# Mutating a helical minibinder against a DUF86 domain-containing protein

The target was a DUF86 domain-containing protein from Microbacteriaceae.

Target sequence: MISSPDRAERWLADLDAALTASAELVSRGREAFDGDPALPLAFEALANRVGDLSKRLVAYDGQRFHEVEFSLAAKNRDFVVHHYDRLDRETLWQTVTRSFPLLHSLVQRHRVAP

Starting binder: DDDDDDDDDDERLRRILRQILHQMTDRLQEIQEERRELRARRGDDALSRALYEILSEYEQFVRERMREVLRELDEVEERLRRQ

In silico complex, binder last:
């Protein structure tokens, strides 16, 4: 059976790339995060992208992408977009060090078993 | 029960949207400053290049959201003018 690439496959690939980038930045450690103002901004950018892609996946096929991690990532994006005053640095760090790895594992499983 | 409540809601929404735009403008300036810093110090440093690209995409995202908020603000201000 031949299956065409679709939007979900593209969004999953983009989501994997964003989560991979986040993991690489996390590996630089908390000291780098605290000392380089570009890192909190980059993590905020990645959180917005991860949330936007998660929202698209849920809207596209909510039965397939029903795991709570997708909906939680989408909710974090809505908060950041509407409150630029916003995620504090500790909440951001907990998001990218704890929540993102869980979501990343799900994304990789969805890419292997579509 | 009625016109007063609607006007108060639109006045509050206009205030909120203006506050959001102000905060987005500040964030945009912060992003632009960090991109300039990264470009000024960029060499063969893969981290600085990756951060620069991430922040470039973020700047584009913020600009697009600002346009959406500006459209919403314009609609609210038009409603208030008709009152």
């Amino acid at each position: 059976m031949i299956s065409s690439p679709d939007r979900a496959e593209r969004w999953l690939a983009d989501l994997d790339a964003a989560l991979t980038a986040s993991a690489e930045l996390v590996s630089r450690g908390r000291e780098a995060f605290d000392g380089d103002p570009a890192l909190p901004l980059a993590f905020e950018a990645l959180a917005n992208r991860v949330g936007d892609l998660s929202k698209r996946l849920v809207a596209y096929d909510g039965q397939r992408f029903h795991e709570v991690e997708f909906s939680l990532a989408a909710k974090n994006r809505d908060f950041v977009v509407h409150h630029y005053d916003r995620l504090d640095r500790e909440t951001l760090w907990q998001t990218v060090t704890r929540s993102f790895p869980l979501l990343h594992s799900l994304v990789q499983r969805h890419r292997v078993a579509p | 029960d009625d016109d007063d409540d609607d006007d108060d809601d639109d006045e509050r929404l206009r205030r909120i949207l203006r506050q959001i735009l102000h905060q987005m403008t500040d964030r945009l300036q912060e992003i632009q400053e960090e991109r300039r810093e990264l470009r000024a110090r960029r060499g063969d440093d893969a981290l600085s290049r990756a951060l620069y690209e991430i922040l470039s995409e973020y700047e584009q995202f913020v600009r697009e959201r600002m346009r959406e908020v500006l459209r919403e603000l314009d609609e609210v201000e038009e409603r208030l003018r008709r009152q």

All structures and binding effects described here were computed, and none should be taken as an experimental measurement.

## Helix 2 opposite the target's L41 and A42

The first mutant was L55->F, in the binder's second helix, where leucine packed against the target's L41 and A42. It underperformed the starting design in silico. The ring kept both contacts and reached the target's A45, but other contacts shifted, with binder residues 34, 38 and 47 losing touch with the target's P37, A38 and R28, respectively. The extra bulk may have changed how the binder sat.

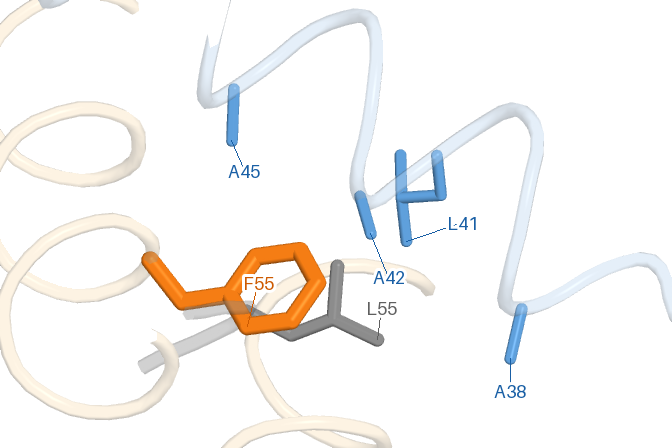
L55->F beside the target's A38, L41, A42 and A45, with the old side chain in gray, the new one in orange and target residues in blue. In every panel, a dashed line is a polar contact in that particular model; a bond that most other predictions lack is treated as absent in the text.

L55->W put tryptophan in place of the same leucine. The predicted effect was strongly negative. The indole touched the target's A38 as well as L41 and A42, while binder E34 lost its contact with the target's P37. Alanines offer a shallow surface backed by rigid helix, which probably left little room for so large a ring.

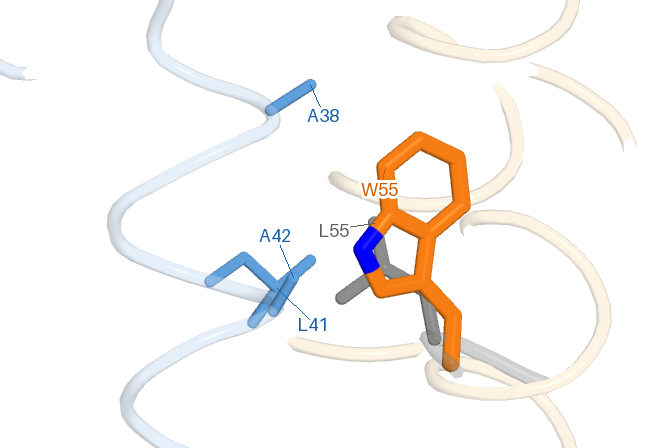
L55->W with the target's A38, L41 and A42.

Next came L55->M, exchanging the branched side chain over the target's L41 and A42 for an unbranched one. This mutant underperformed in silico, although methionine kept both contacts and added the target's A38. Since the two residues are similar in volume, leucine's shape and lower flexibility may have mattered too.

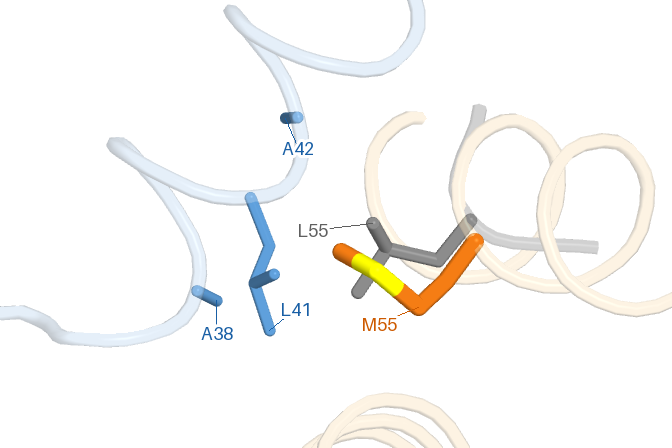
L55->M with the target's A38, L41 and A42.

## Along the face of helix 2

L51->V + E57->R + Y58->H + V62->F changed four positions on helix 2. L51 had packed on the target's L25, and Y58 had hydrogen-bonded to its E44 while lying against E44, A45 and N48. E57 and V62 had only grazed the target's R49 and Y84, respectively. The mutant underperformed the starting design by a wide margin in silico, and the model could not place it reliably on the target. Smaller side chains at 51 and 58, or an arginine near the target's R49, could have been responsible, but no single mutation could be blamed.

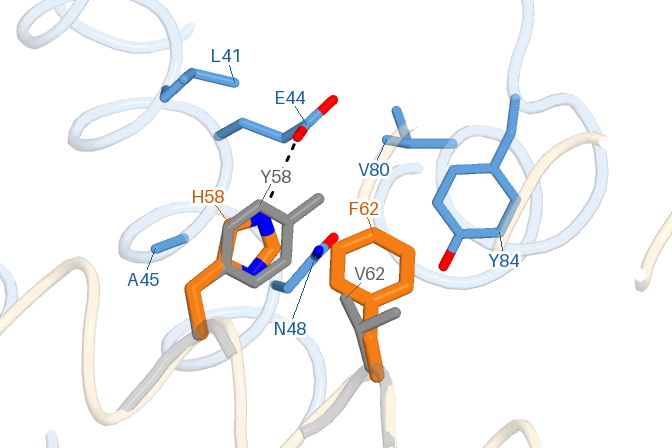
Y58->H and V62->F, with target residues including E44, A45, N48 and Y84.

In I20->L + I54->V + Y58->F + F61->V, the first mutation lay on helix 1, where I20 just brushed the target's H82. On helix 2, I54 had packed on the target's A42 and L46, Y58 had made its hydrogen bond to E44, and F61 had rested on the target's N48 and V81. The predicted effect was heavily negative. L20 reached the target's Y84 and V54 kept its partners, but F58 lost the hydrogen bond and the N48 contact, and V61 made only glancing contacts. The losses plausibly outweighed the gains, though their separate shares were unknown.

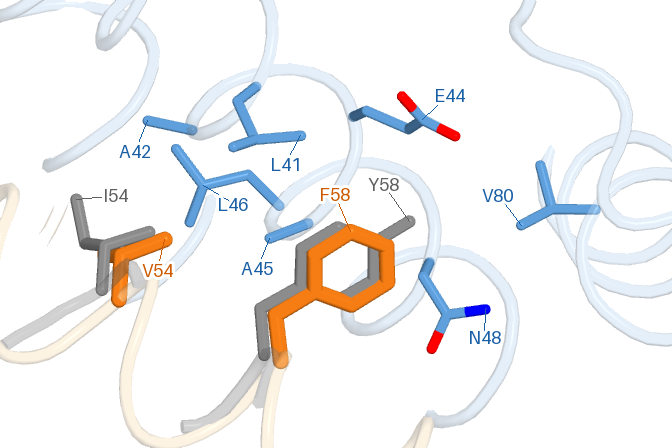
Y58->F and I54->V, with target residues including A42, E44, A45 and L46.

The mutant L47->Y altered the beginning of helix 2, where leucine packed against the target's R28. It outperformed the starting design in silico and became the current lead. Tyrosine kept the R28 contact, added packing on the target's L25 and hydrogen-bonded to D36 in a target loop. This patch mixes hydrocarbon surface with a carboxylate, so a ring tipped with a hydroxyl probably suited both parts of it.

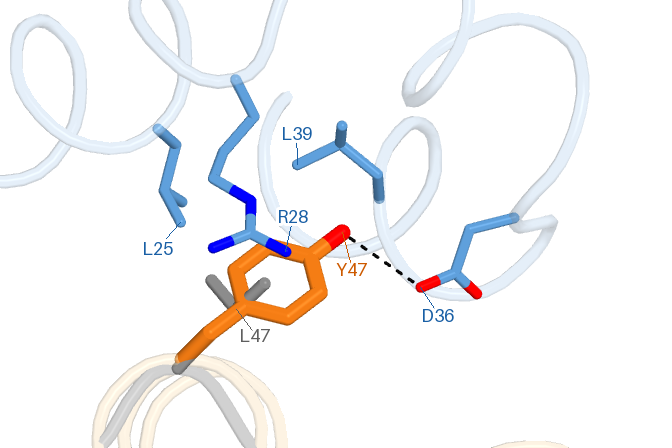
L47->Y among the target's L25, R28, D36 and L39.

L55->P, made on the current lead, returned to the leucine over the target's L41 and A42. The predicted effect was sharply negative. Proline touched only L41, and the disturbance spread: binder Y47 lost its hydrogen bond to the target's D36 and picked up a contact with its E24. Proline lacks the amide hydrogen that a mid-helix residue needs, so it likely distorted helix 2.

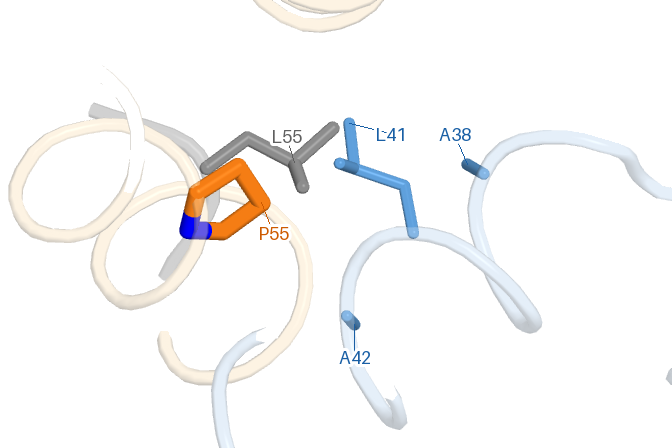
L55->P with the target's A38, L41 and A42.

## The interhelical loop and the aromatic positions

Q23->M + R41->K + Y47->L + F61->A spanned both helices and the loop between them. Q23 had lightly touched the target's H82 and D85, the binder's R41 had formed a salt bridge with the target's D36, Y47 had engaged its L25, R28 and D36, and F61 had packed on its N48 and V81. In silico, the mutant underperformed the current lead severely. M23 packed on the target's Y84, but K41 made no lasting contact, L47 kept only R28, and A61 scarcely reached N48. Losing both polar links to D36 was a plausible cause, although only position 47 had been tested alone.

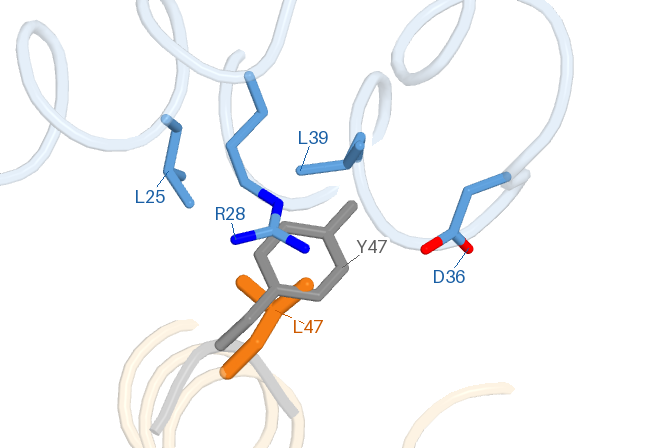
Y47->L beside the target's L25, R28, D36 and L39.

The next mutant was D7->A + Y47->L + Y58->F + F61->W. D7 had made no steady target contact, Y47 and Y58 had hydrogen-bonded to the target's D36 and E44, respectively, and F61 had covered its N48 and V81. The predicted effect was negative. A7 stayed clear of the target, F58 packed on its L41, E44 and A45, W61 extended to its Y84, and binder E30 gained a salt bridge to its R86. These contacts apparently could not make up for removing both tyrosine hydrogen bonds, though the four effects were entangled.

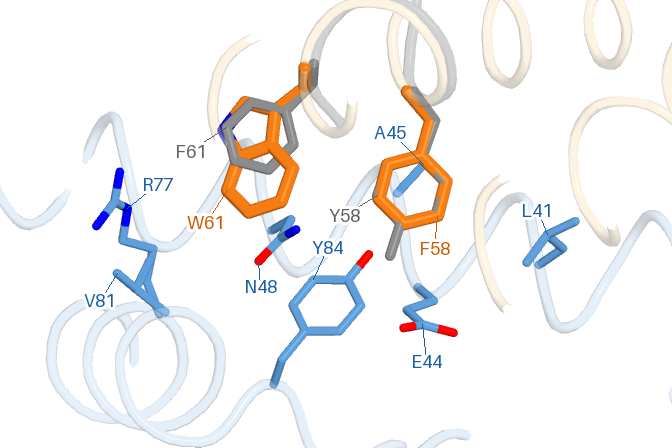
Y58->F and F61->W, with target residues including E44, A45, N48, V81 and Y84.

Y58->M changed only the tyrosine that hydrogen-bonded to the target's E44 and packed on E44 and A45. It underperformed the current lead in silico. Methionine touched the target's A45, N48 and F79 but let go of E44. This suggested that tyrosine's hydroxyl, its ring or both were worth more here than flexible hydrophobic packing.

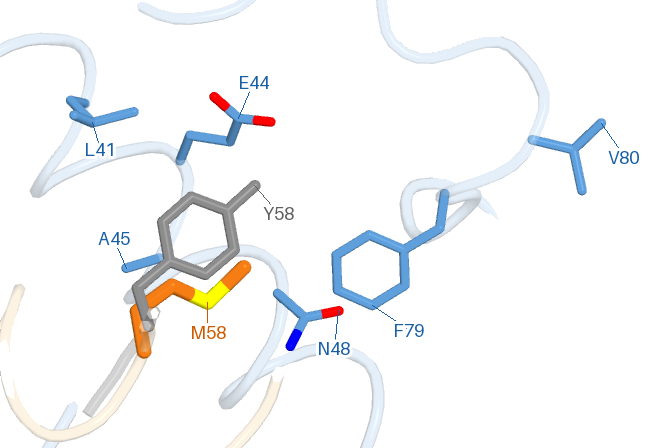
Y58->M, with target residues including E44, A45, N48 and F79.

## Helix 1 and the edges of the interface

E34->Y replaced a helix 1 glutamate that packed on the target's P37, A38 and L41 and sat near the like charge of its D36. The predicted effect was neutral, and the current lead was kept. Tyrosine preserved the packing and removed the charge, while binder Y58 gained a hydrogen bond to the target's N48. Any repulsion from D36 therefore seemed to have cost little.

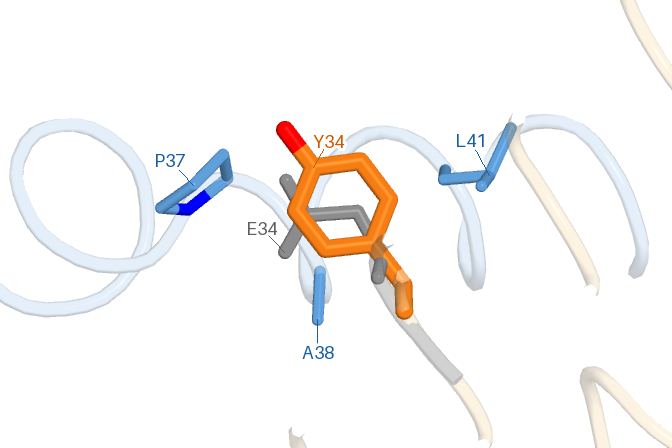
E34->Y with the target's P37, A38 and L41.

One turn earlier, E30->T shortened a side chain that lay against the target's L41. This mutant performed about as well as the current lead in silico and was not retained. Threonine hardly reached L41, and the hydrogen bond from binder Y58 to the target's N48 appeared again. The packing at position 30 was probably of minor importance.

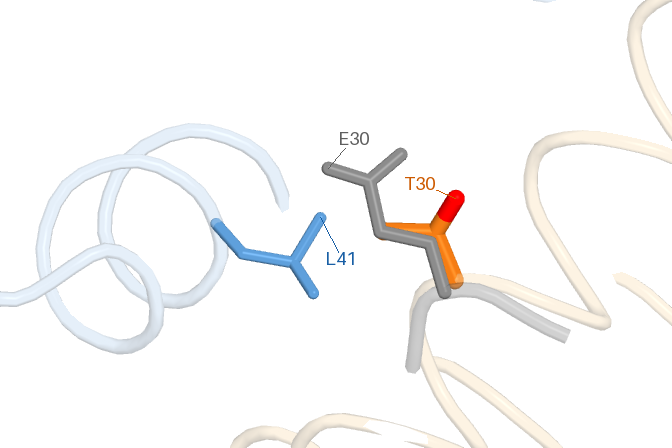
E30->T with the target's L41.

Q23->M + E34->T + A50->Q + F61->A combined two mutations on each helix. Q23 had skimmed the target's H82 and D85, E34 had lain on its P37, A38 and L41 near D36, A50 had lacked a steady partner, and F61 had packed on the target's N48 and V81. The predicted effect was positive, and this mutant became the current lead.

M23 packed on the target's Y84, T34 kept A38 and L41 without the charge, and Q50 hydrogen-bonded to the target's E24 while packing on its L25. A61 barely met N48. Elsewhere, binder E30 formed a salt bridge with the target's R86, and binder L55 lost contact with A42. The new reach of Q50 was an appealing explanation, but no mutation was isolated. Q23->M and F61->A had also appeared in a much poorer mutant, where Y47 and the binder's R41 had been replaced.

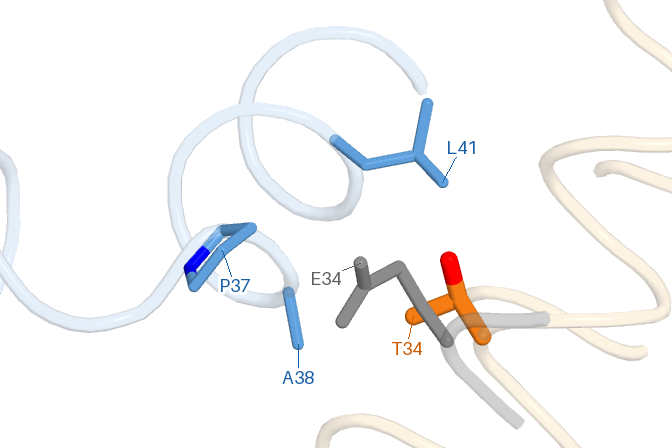
E34->T with the target's P37, A38 and L41.

L13->W lay early in helix 1, where leucine had no persistent target contact. In silico, it was on a par with the current lead and was not carried forward. Tryptophan found no partner either, as expected for a position outside the interface.

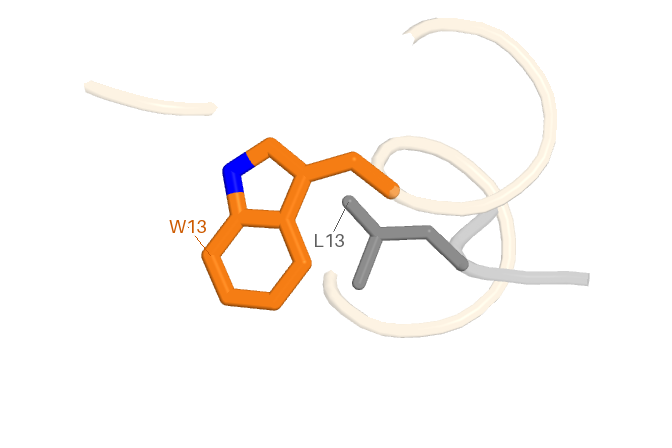
L13->W, with no target residue near enough to be drawn.

I31->F changed a helix 1 isoleucine that, in the current lead, only grazed the target's L41. The mutant underperformed dramatically in silico. Phenylalanine packed more fully on L41, so the contacts did not explain the drop. The ring may have crowded the space between the binder's helices and the target.

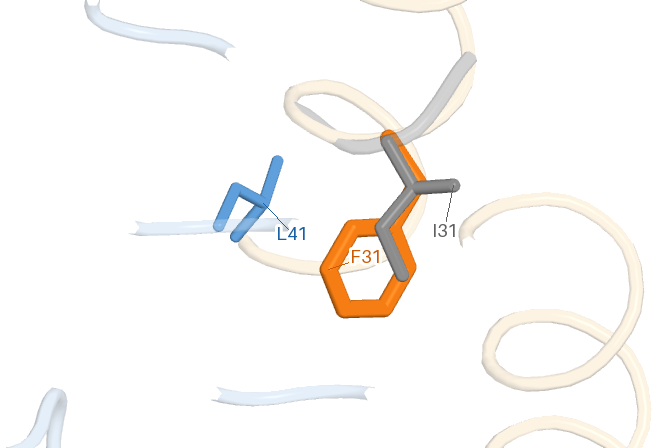
I31->F with the target's L41.

E72->F, late in helix 2, replaced a glutamate with no regular target contact. The predicted effect was negligible, and the current lead stood. The ring also stayed away from the target, and a new salt bridge between binder E57 and the target's R49 brought no evident benefit.

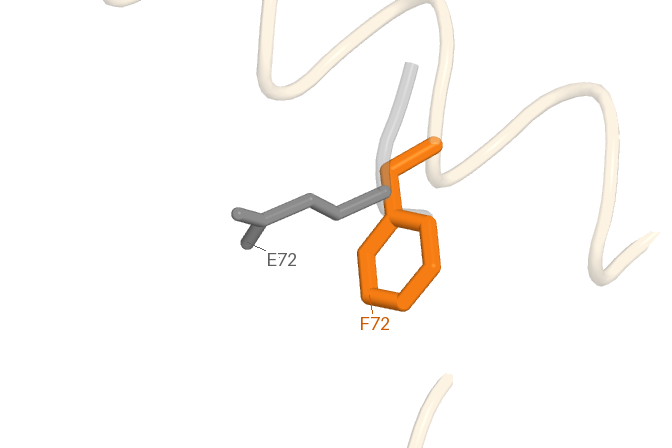
E72->F, with no target residue within drawing range.

I31->E revisited the isoleucine at the edge of the target's L41. Here the predicted effect was negative. Glutamate touched L41 just as lightly, and the salt bridge from binder E57 to the target's R49 recurred. Taken with the phenylalanine result, this hinted that position 31 needed a compact hydrophobic residue, perhaps to support the binder's own packing.

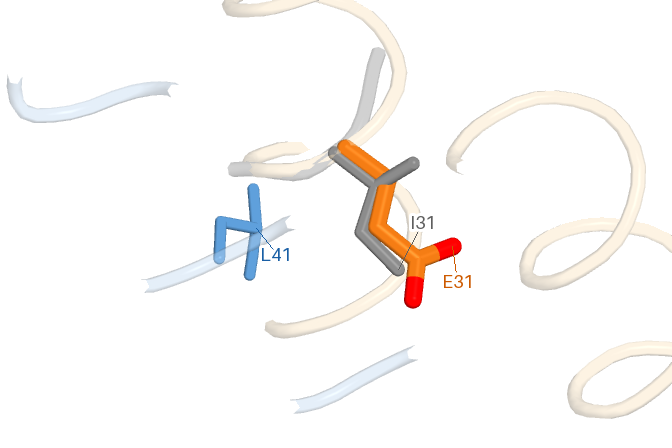
I31->E with the target's L41.

M23->Y exchanged the methionine resting on the target's Y84 for an aromatic residue. It roughly matched the current lead in silico and was not adopted. Tyrosine packed on the same partner, suggesting that this contact accepted either shape.

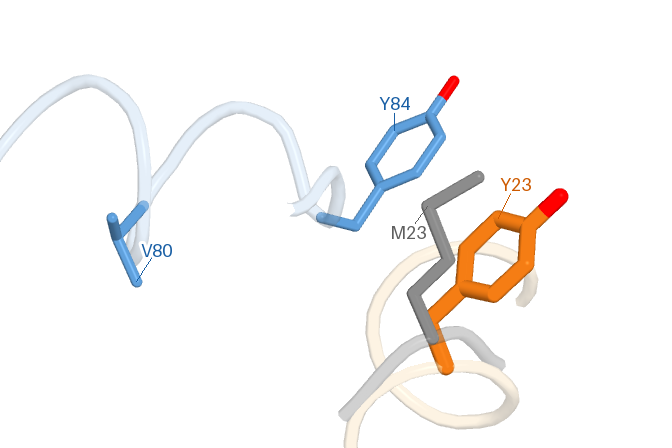
M23->Y with the target's V80 and Y84.

## The complex and the target's preferences

The best design overall carried Q23->M + E34->T + L47->Y + A50->Q + F61->A. It outperformed the starting design in silico, and its interface was modelled with confidence.

Final binder: DDDDDDDDDDERLRRILRQILHMMTDRLQEIQETRRELRARRGDDAYSRQLYEILSEYEQAVRERMREVLRELDEVEERLRRQ

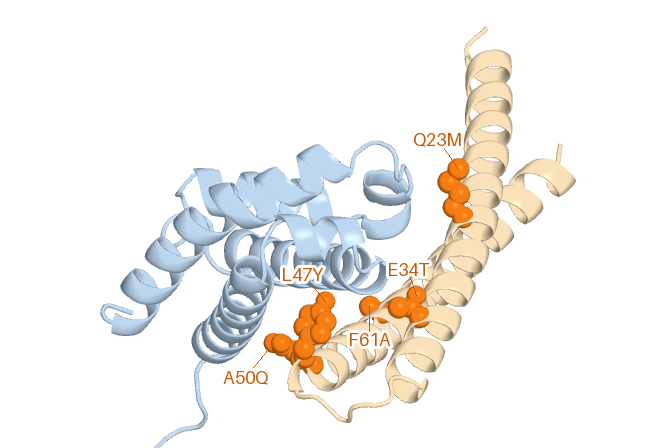
The whole final complex, with the target in pale blue, the binder in pale orange and side chains that differ from the start as orange spheres.

The predictions favored a binder that laid aliphatic side chains from helix 2 on the target's hydrophobic patch: L51 on L25, A38 and L39, I54 on A42 and L46, and L55 on L41. Tyrosines flanked this core, with binder Y47 hydrogen-bonded to the target's D36 and Y58 to its E44, and both were supported by single mutations. Less directly supported were the salt bridges from binder R41, R27 and E30 to the target's D36, E44 and R86, respectively, and the hydrogen bond from binder Q50 to the target's E24.

The model tolerated methionine or tyrosine at binder position 23, allowed some variation at 30 and 34, and did not require a ring at 61. It disfavored aromatics, methionine or proline in place of L55, a ring or an acid in place of I31, and removal of either flanking tyrosine. For predicted binding, this target preferred closely fitted aliphatic side chains in the middle and hydrogen bonds to its acidic residues around the edge.